# A nanobody against phosphoribosylpyrophosphate synthetase

The surface covered by this nanobody was a patch of strands and loops, with a neighboring helix, on phosphoribosylpyrophosphate synthetase from Candidatus Muproteobacteria. All structures and effects on binding described here came from computation, not experiment.

Target sequence: MDVMSVNRYETVTEAVQALKARGYAIAFEPVHAGLFDPQRGTIVDAPALQLVEFHRFEGETDPDDMAVIYVFEARDGRRGYVIDAYGPYADPLLGELLTRLGAGASP

Starting nanobody: QVQLVESGGGLVQAGGSLRLSCAASGFTISGSFLAWYRQAPGKEREWVAAIIPRGDSTKYADSVKGRFTISRDNAKNTVYLQMNSLKPEDTAVYYCYVFSPGSYWGQGTQVTVSA

The predicted pose of the binder on its target:
Amino acid sequence: MDVMSVNRYETVTEAVQALKARGYAIAFEPVHAGLFDPQRGTIVDAPALQLVEFHRFEGETDPDDMAVIYVFEARDGRRGYVIDAYGPYADPLLGELLTRLGAGASP
Amino acid sequence: QVQLVESGGGLVQAGGSLRLSCAASGFTISGSFLAWYRQAPGKEREWVAAIIPRGDSTKYADSVKGRFTISRDNAKNTVYLQMNSLKPEDTAVYYCYVFSPGSYWGQGTQVTVSA
Repeated sequence: MDVMSVNRYETVTEAVQALKARGYAIAFEPVHAGLFDPQRGTIVDAPALQLVEFHRFEGETDPDDMAVIYVFEARDGRRGYVIDAYGPYADPLLGELLTRLGAGASP
Repeated sequence: QVQLVESGGGLVQAGGSLRLSCAASGFTISGSFLAWYRQAPGKEREWVAAIIPRGDSTKYADSVKGRFTISRDNAKNTVYLQMNSLKPEDTAVYYCYVFSPGSYWGQGTQVTVSA
């Protein structure tokens, strides 16, 4: 798994549009078991997820408003993303998920 | 021990309303993923509505948007599904689902919508 930031976009909106064009169209929601897919109403359990890449945005924002987009692929071929805050407002459920995937140790 | 008990199902005419309840015991629903699913005869179980832990936001299947509302009462440890403008295709057994940690399902309550 490549856990380095690959961000080439100026804004979160621009990045999401590009990710959707690449087939990463599901806006996943972190839950304790893994990621909820609101398009299908199902949860992809953590063992069935892979972090593909992430995009960190540190530019013009207040440090409390910095964002990261995590890009995921499920074993069943579903592709999507999760947007999270970077720093003190980061979602602890997502942080725990990333640790279980082994991704939280790299960046 | 964790239990989820659905109630409020029944027979209703098309265009009518029902309110389903799911009483939880053995754990606190606050902060949990909460959802309703349904299963019609001969069909696979399908998702209807959810409350997402992050931001406590609600999500709905396209087939029920604008007609159904999921909510919760933390003091009563109960999840609700308000179903309005019911259609015959809403006929199904409705199941409450909670993840907190571990998956928990209720036994289901029948909703029948007559033409």

Residues are numbered sequentially along each chain, not by an antibody scheme. At the start, the binder's Phe33, Trp47, Ala50 and Ile52 surrounded the target's Phe36. CDR2 also reached the target's acidic Glu29, Asp84 and Asp91, while CDR3 lay beside its His32. Each mutant was made from, and compared with, the best design so far, called the working design.

## CDR2 and CDR3 along the target's strands

The predicted effect on binding of changing aspartate 56 to glycine, in CDR2, was unfavorable. Asp56 had no steady target contact, yet the mutant could not be placed with confidence. Contacts did not explain this, though glycine may have loosened the loop.

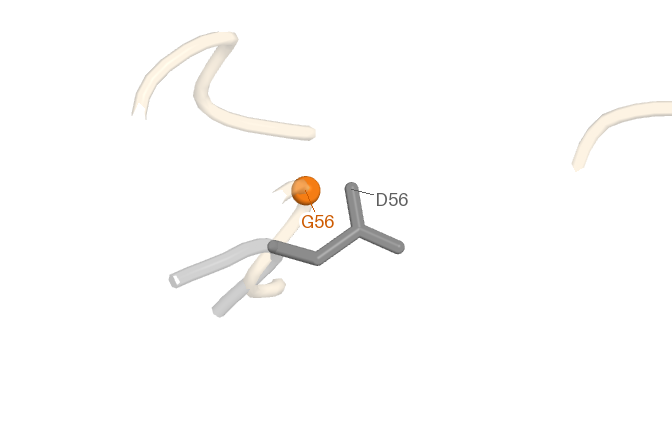
Aspartate 56 to glycine, with no target residue near enough to draw; close-ups show old side chains in gray, new ones in orange and target residues in blue. In every panel, a dashed line is a polar contact in that particular model; the description keeps to bonds found in a majority of the models.

In modelled binding, the mutant with isoleucine 52 to valine, also in CDR2, was essentially unchanged. Valine, one carbon smaller but still branched, kept the packing against the target's Glu29 and Phe36. Ile52 stayed.

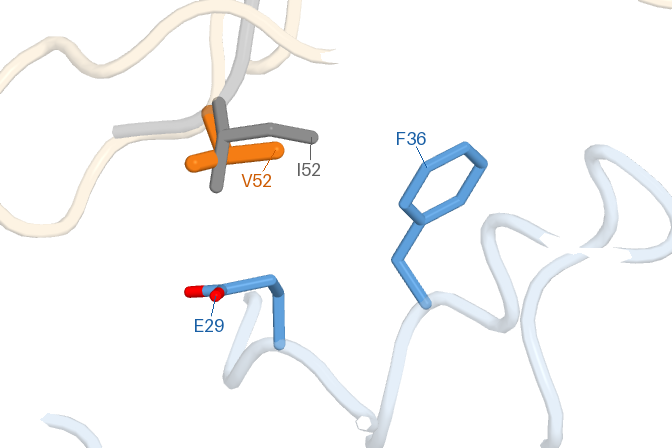
Isoleucine 52 to valine, with target Glu29 and Phe36.

Carrying phenylalanine 99 to serine in CDR3, the binder was expected to attach more firmly. Phe99 had packed against the target's His32 and Ala33, whereas serine only grazed these and Val31. Since less contact did better, the ring may have hindered the seating of the rest of the binder. This became the working design.

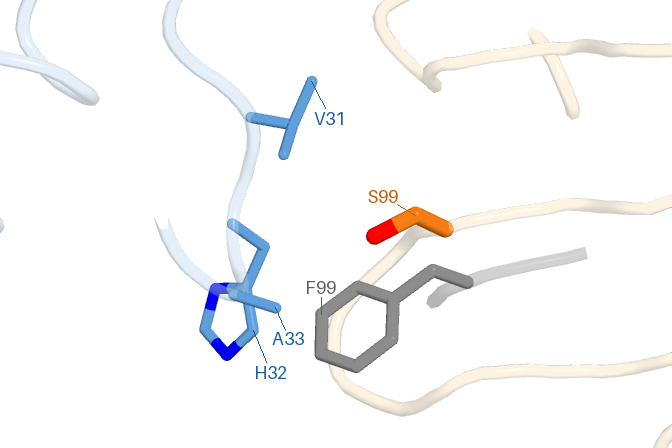
Phenylalanine 99 to serine, with target Val31, His32 and Ala33.

Together, isoleucine 52 to lysine and arginine 54 to tyrosine had a strongly unfavorable predicted effect. Ile52 had rested on the target's Glu29 and Phe36. Arg54, also in CDR2, had formed salt bridges with Glu29 and Asp84, packed on Pro30 and Asp91, and hydrogen-bonded to the Ile83 backbone. No reliable pose remained. The pair put a charge at a packing position and removed one beside acidic residues, but their effects could not be separated.

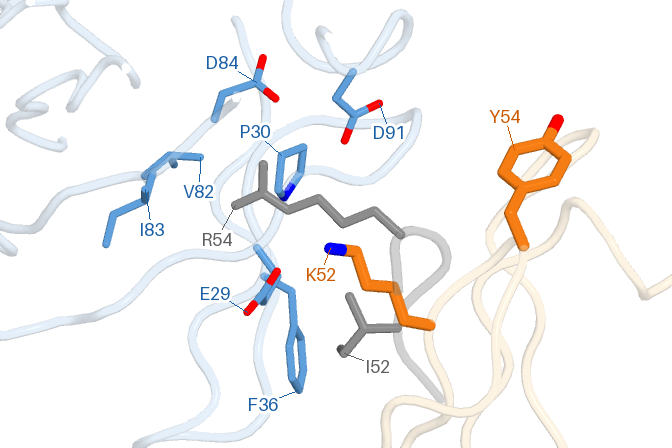
Isoleucine 52 to lysine and arginine 54 to tyrosine, laid onto the earlier pose, with target Glu29, Pro30, Phe36, Val82, Ile83, Asp84 and Asp91.

With serine 99 to alanine and serine 100 to asparagine in CDR3, computed binding was about the same. Ala99 just brushed the target's His32, while Asn100 turned a faint touch on that histidine into packing and a hydrogen bond. The binder's Lys59 also gained a salt bridge to the target's Glu29. The added contacts brought no net benefit, and both serines stayed.

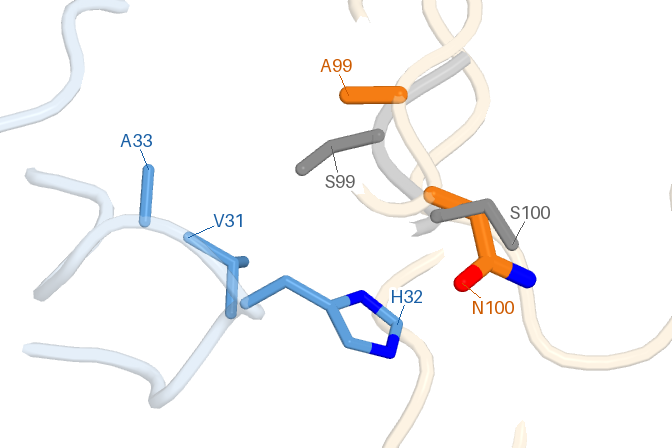
Serine 99 to alanine and serine 100 to asparagine, with target Val31, His32 and Ala33.

## The patch around the target's Phe36 and Ile43

Given tyrosine 97 to serine, at the base of CDR3, the binder was predicted to hold less firmly. The tyrosine had packed against the target's Ile43, and serine made no lasting contact. It was probably too short to cover that nonpolar side chain.

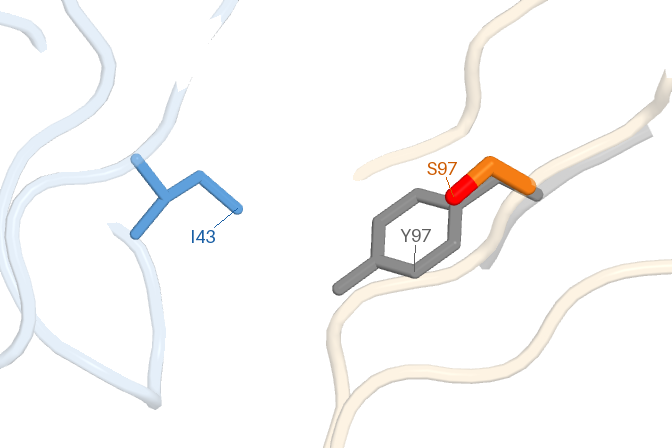
Tyrosine 97 to serine, with target Ile43.

The computed effect of isoleucine 52 to alanine was very unfavorable. In place of the packing on the target's Glu29 and Phe36, there was no trustworthy pose. Since valine had been tolerated, the position seemed to need more nonpolar bulk than a methyl group supplies.

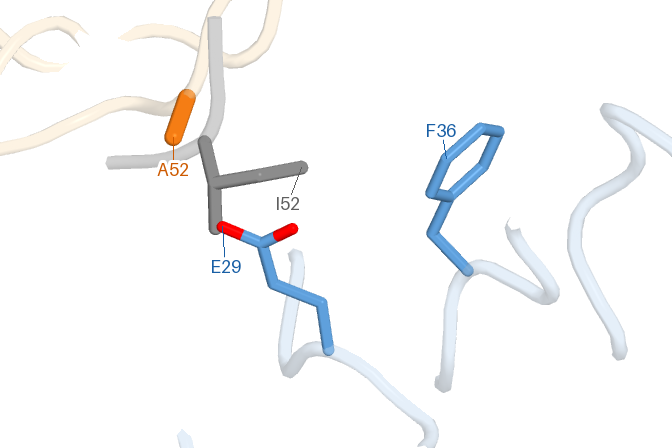
Isoleucine 52 to alanine, with target Glu29 and Phe36.

For predicted binding, the mutant with phenylalanine 33 to glycine, in CDR1, was severely impaired. The ring had spanned the target's Val31, Phe36 and Ile43, and without it the binder had no dependable placement. Removing the side chain presumably left a gap over this hydrophobic cluster.

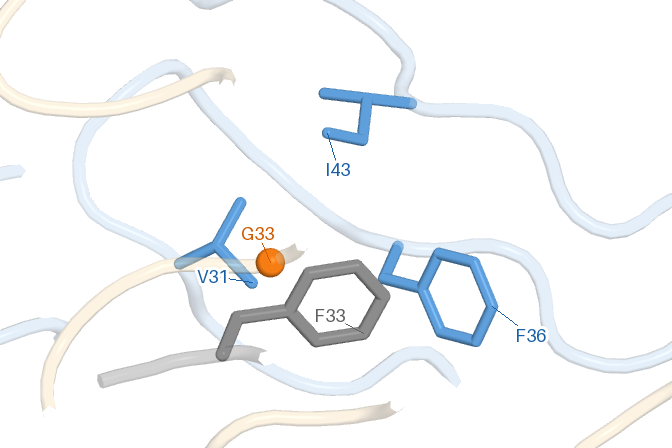
Phenylalanine 33 to glycine, with target Val31, Phe36 and Ile43.

Bearing phenylalanine 33 to isoleucine and proline 101 to asparagine, the binder was expected to attach far less firmly. Its pose became uncertain. Pro101, in CDR3, had only skimmed the target's His32, so losing the ring over Val31, Phe36 and Ile43 was the likelier cause, although neither replacement was tested alone.

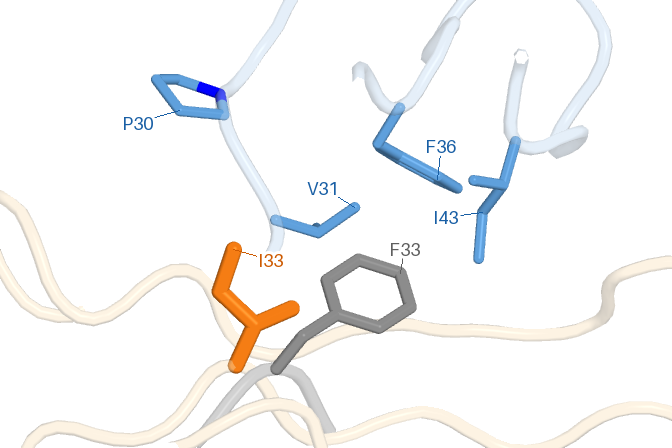
Phenylalanine 33 to isoleucine, with target Pro30, Val31, Phe36 and Ile43.

Changing tyrosine 97 to glutamate had a strongly unfavorable modelled effect. The tyrosine had lain against the target's Ile43, and the mutant had no convincing pose. A carboxylate is a poor partner for a hydrocarbon side chain, which may be why glutamate cost more than serine.

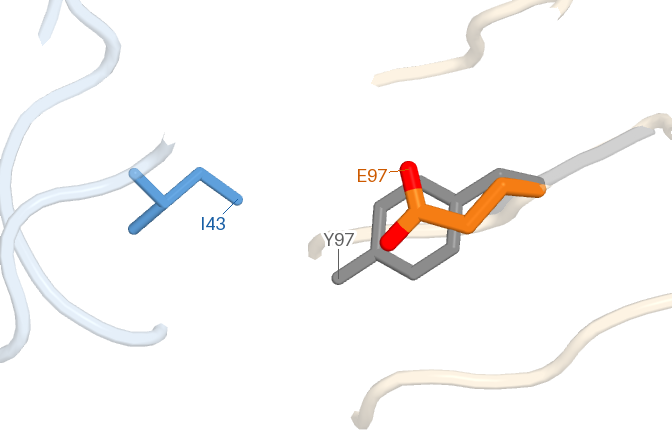
Tyrosine 97 to glutamate, laid onto the earlier pose, with target Ile43.

## The loops flanking the hydrophobic patch

Predicted binding for proline 101 to methionine was essentially unchanged. Both residues made only glancing contact with the target's His32, suggesting that this position contributed little. The replacement was not kept.

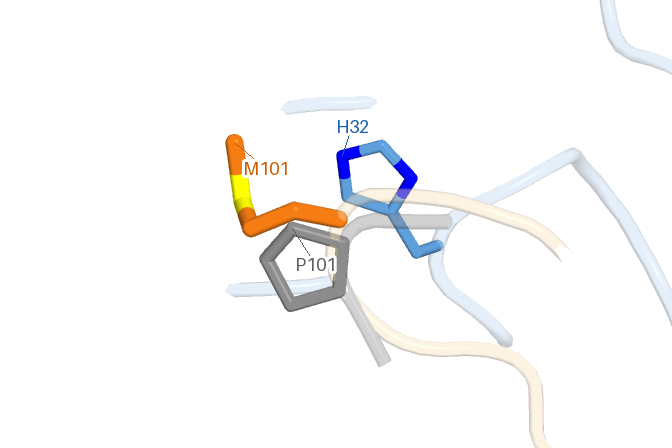
Proline 101 to methionine, with target His32.

With arginine 54 to tryptophan and proline 101 to lysine, the binder was computed to attach more firmly. Position 54 gave up its salt bridges to the target's Glu29 and Asp84 and instead packed along Tyr89, Ala90, Asp91 and Pro92, where a broad ring could plausibly cover more surface. The binder's Lys59 gained a salt bridge to Glu29, while Lys101, like proline, hardly reached His32. The contacts pointed to tryptophan, but no mutant isolated it. Both replacements entered the working design.

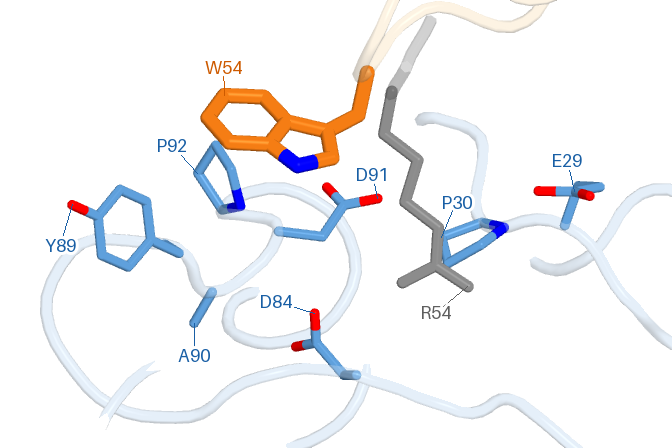
Arginine 54 to tryptophan, with target Glu29, Pro30, Asp84, Tyr89, Ala90, Asp91 and Pro92.

The predicted effect of serine 99 to leucine was very unfavorable. Serine now lightly touched the target's Ala33 and Ile43, and leucine left no reliable pose. There may have been too little room for its branched side chain.

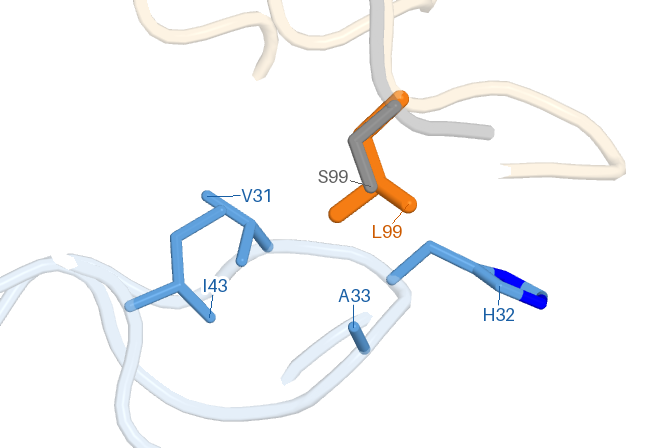
Serine 99 to leucine, laid onto the earlier pose, with target Val31, His32, Ala33 and Ile43.

In computed binding, the serine 99 to methionine mutant was also greatly impaired. Even a flexible chain near the target's Ala33 and Ile43 gave no secure placement. Small residues seemed to suit this position best, though size was not the whole story, since the original phenylalanine had allowed a pose.

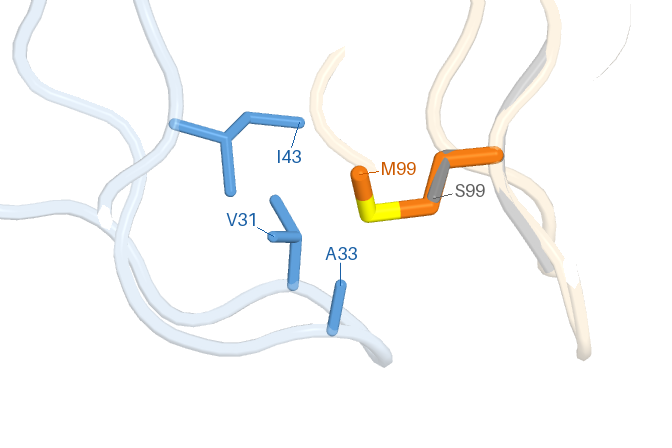
Serine 99 to methionine, laid onto the earlier pose, with target Val31, Ala33 and Ile43.

Carrying phenylalanine 33 to arginine and isoleucine 52 to methionine, the binder was expected to hold much less firmly. Both original residues had packed on the target's Phe36, and the mutant could not be positioned with confidence. A charge facing the target's Val31, Phe36 and Ile43 was a plausible cause, but methionine may have contributed.

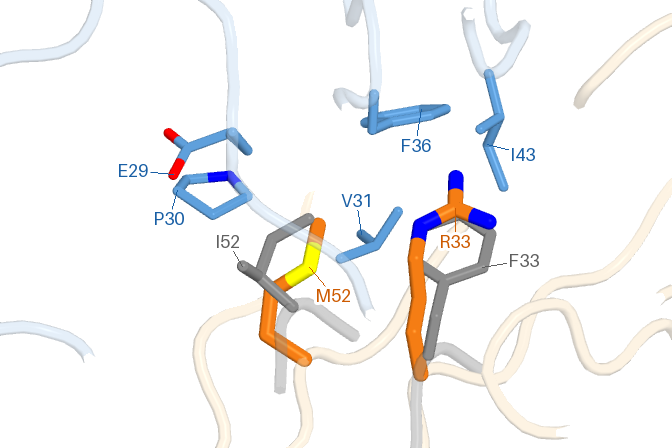
Phenylalanine 33 to arginine and isoleucine 52 to methionine, laid onto the earlier pose, with target Glu29, Pro30, Val31, Phe36 and Ile43.

The modelled effect of serine 100 to proline was strongly unfavorable. The backbone of Ser100 had hydrogen-bonded to the target's His32, which proline merely brushed, and new packing of the binder's Lys101 on His32 did not compensate. Proline lacks an amide hydrogen and restricts the backbone, either of which could have broken that bond.

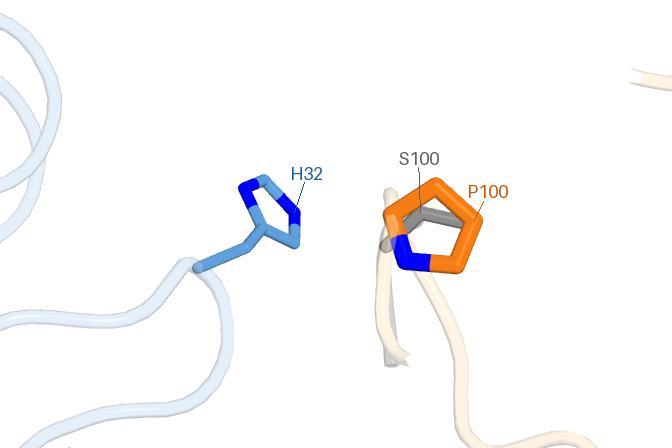
Serine 100 to proline, with target His32.

Predicted binding for serine 57 to arginine, in CDR2, was improved. Serine had made no steady contact, whereas arginine formed a salt bridge with the target's Glu29. Its length and positive charge probably let it reach a carboxylate that position 54 no longer engaged. The replacement was kept.

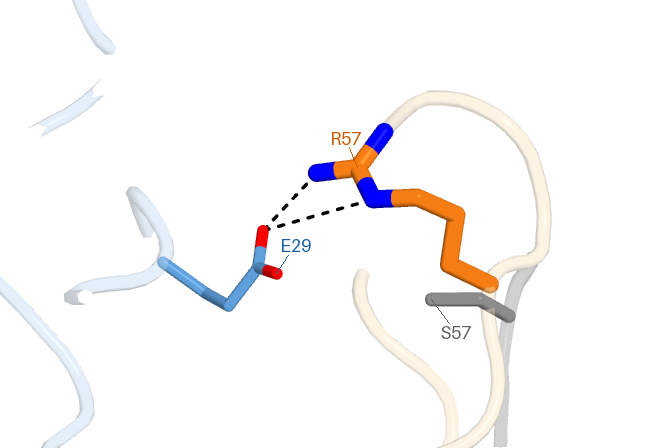
Serine 57 to arginine, with target Glu29.

## What the target wants from a binder

The best design combined phenylalanine 99 to serine, arginine 54 to tryptophan, proline 101 to lysine and serine 57 to arginine. Its predicted binding was far better than that of the start, with moderate confidence in the modelled interface.

Final nanobody: QVQLVESGGGLVQAGGSLRLSCAASGFTISGSFLAWYRQAPGKEREWVAAIIPWGDRTKYADSVKGRFTISRDNAKNTVYLQMNSLKPEDTAVYYCYVSSKGSYWGQGTQVTVSA

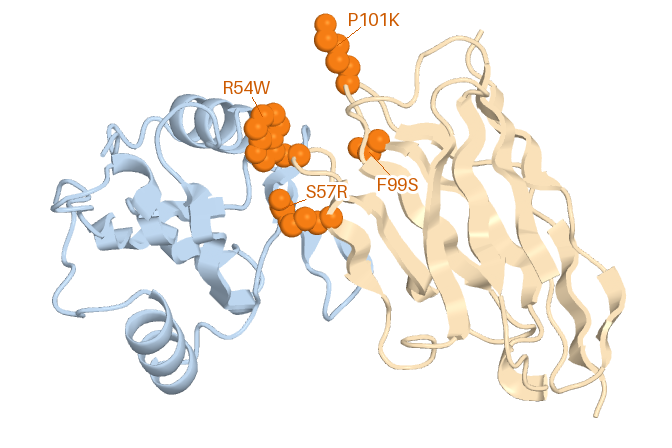
The final complex, with the target in pale blue, the binder in pale orange and side chains that differ from the start as orange spheres.

The predictions favored a hydrophobic center, with the binder's Phe33 over the target's Val31, Phe36 and Ile43, and isoleucine or valine at binder position 52. They also favored keeping the binder's Tyr97, although it was not among the final steady contacts. The binder's Trp47, Ala50 and Pro53 added packing and its Tyr37 hydrogen-bonded to the target's Gly41 backbone, but none was varied.

Around that center, the favored arrangement put the binder's Arg57 and Lys59 against the target's Glu29. It also laid Trp54, introduced only together with Lys101, along the target's Tyr89 to Pro92, with a hydrogen bond to the Tyr89 backbone. In CDR3, position 99 did best small, while 101 appeared tolerant.

The predictions argued against losing the ring at binder position 33, alanine at 52, glycine at 56, serine or glutamate at 97, bulky residues at 99 and proline at 100.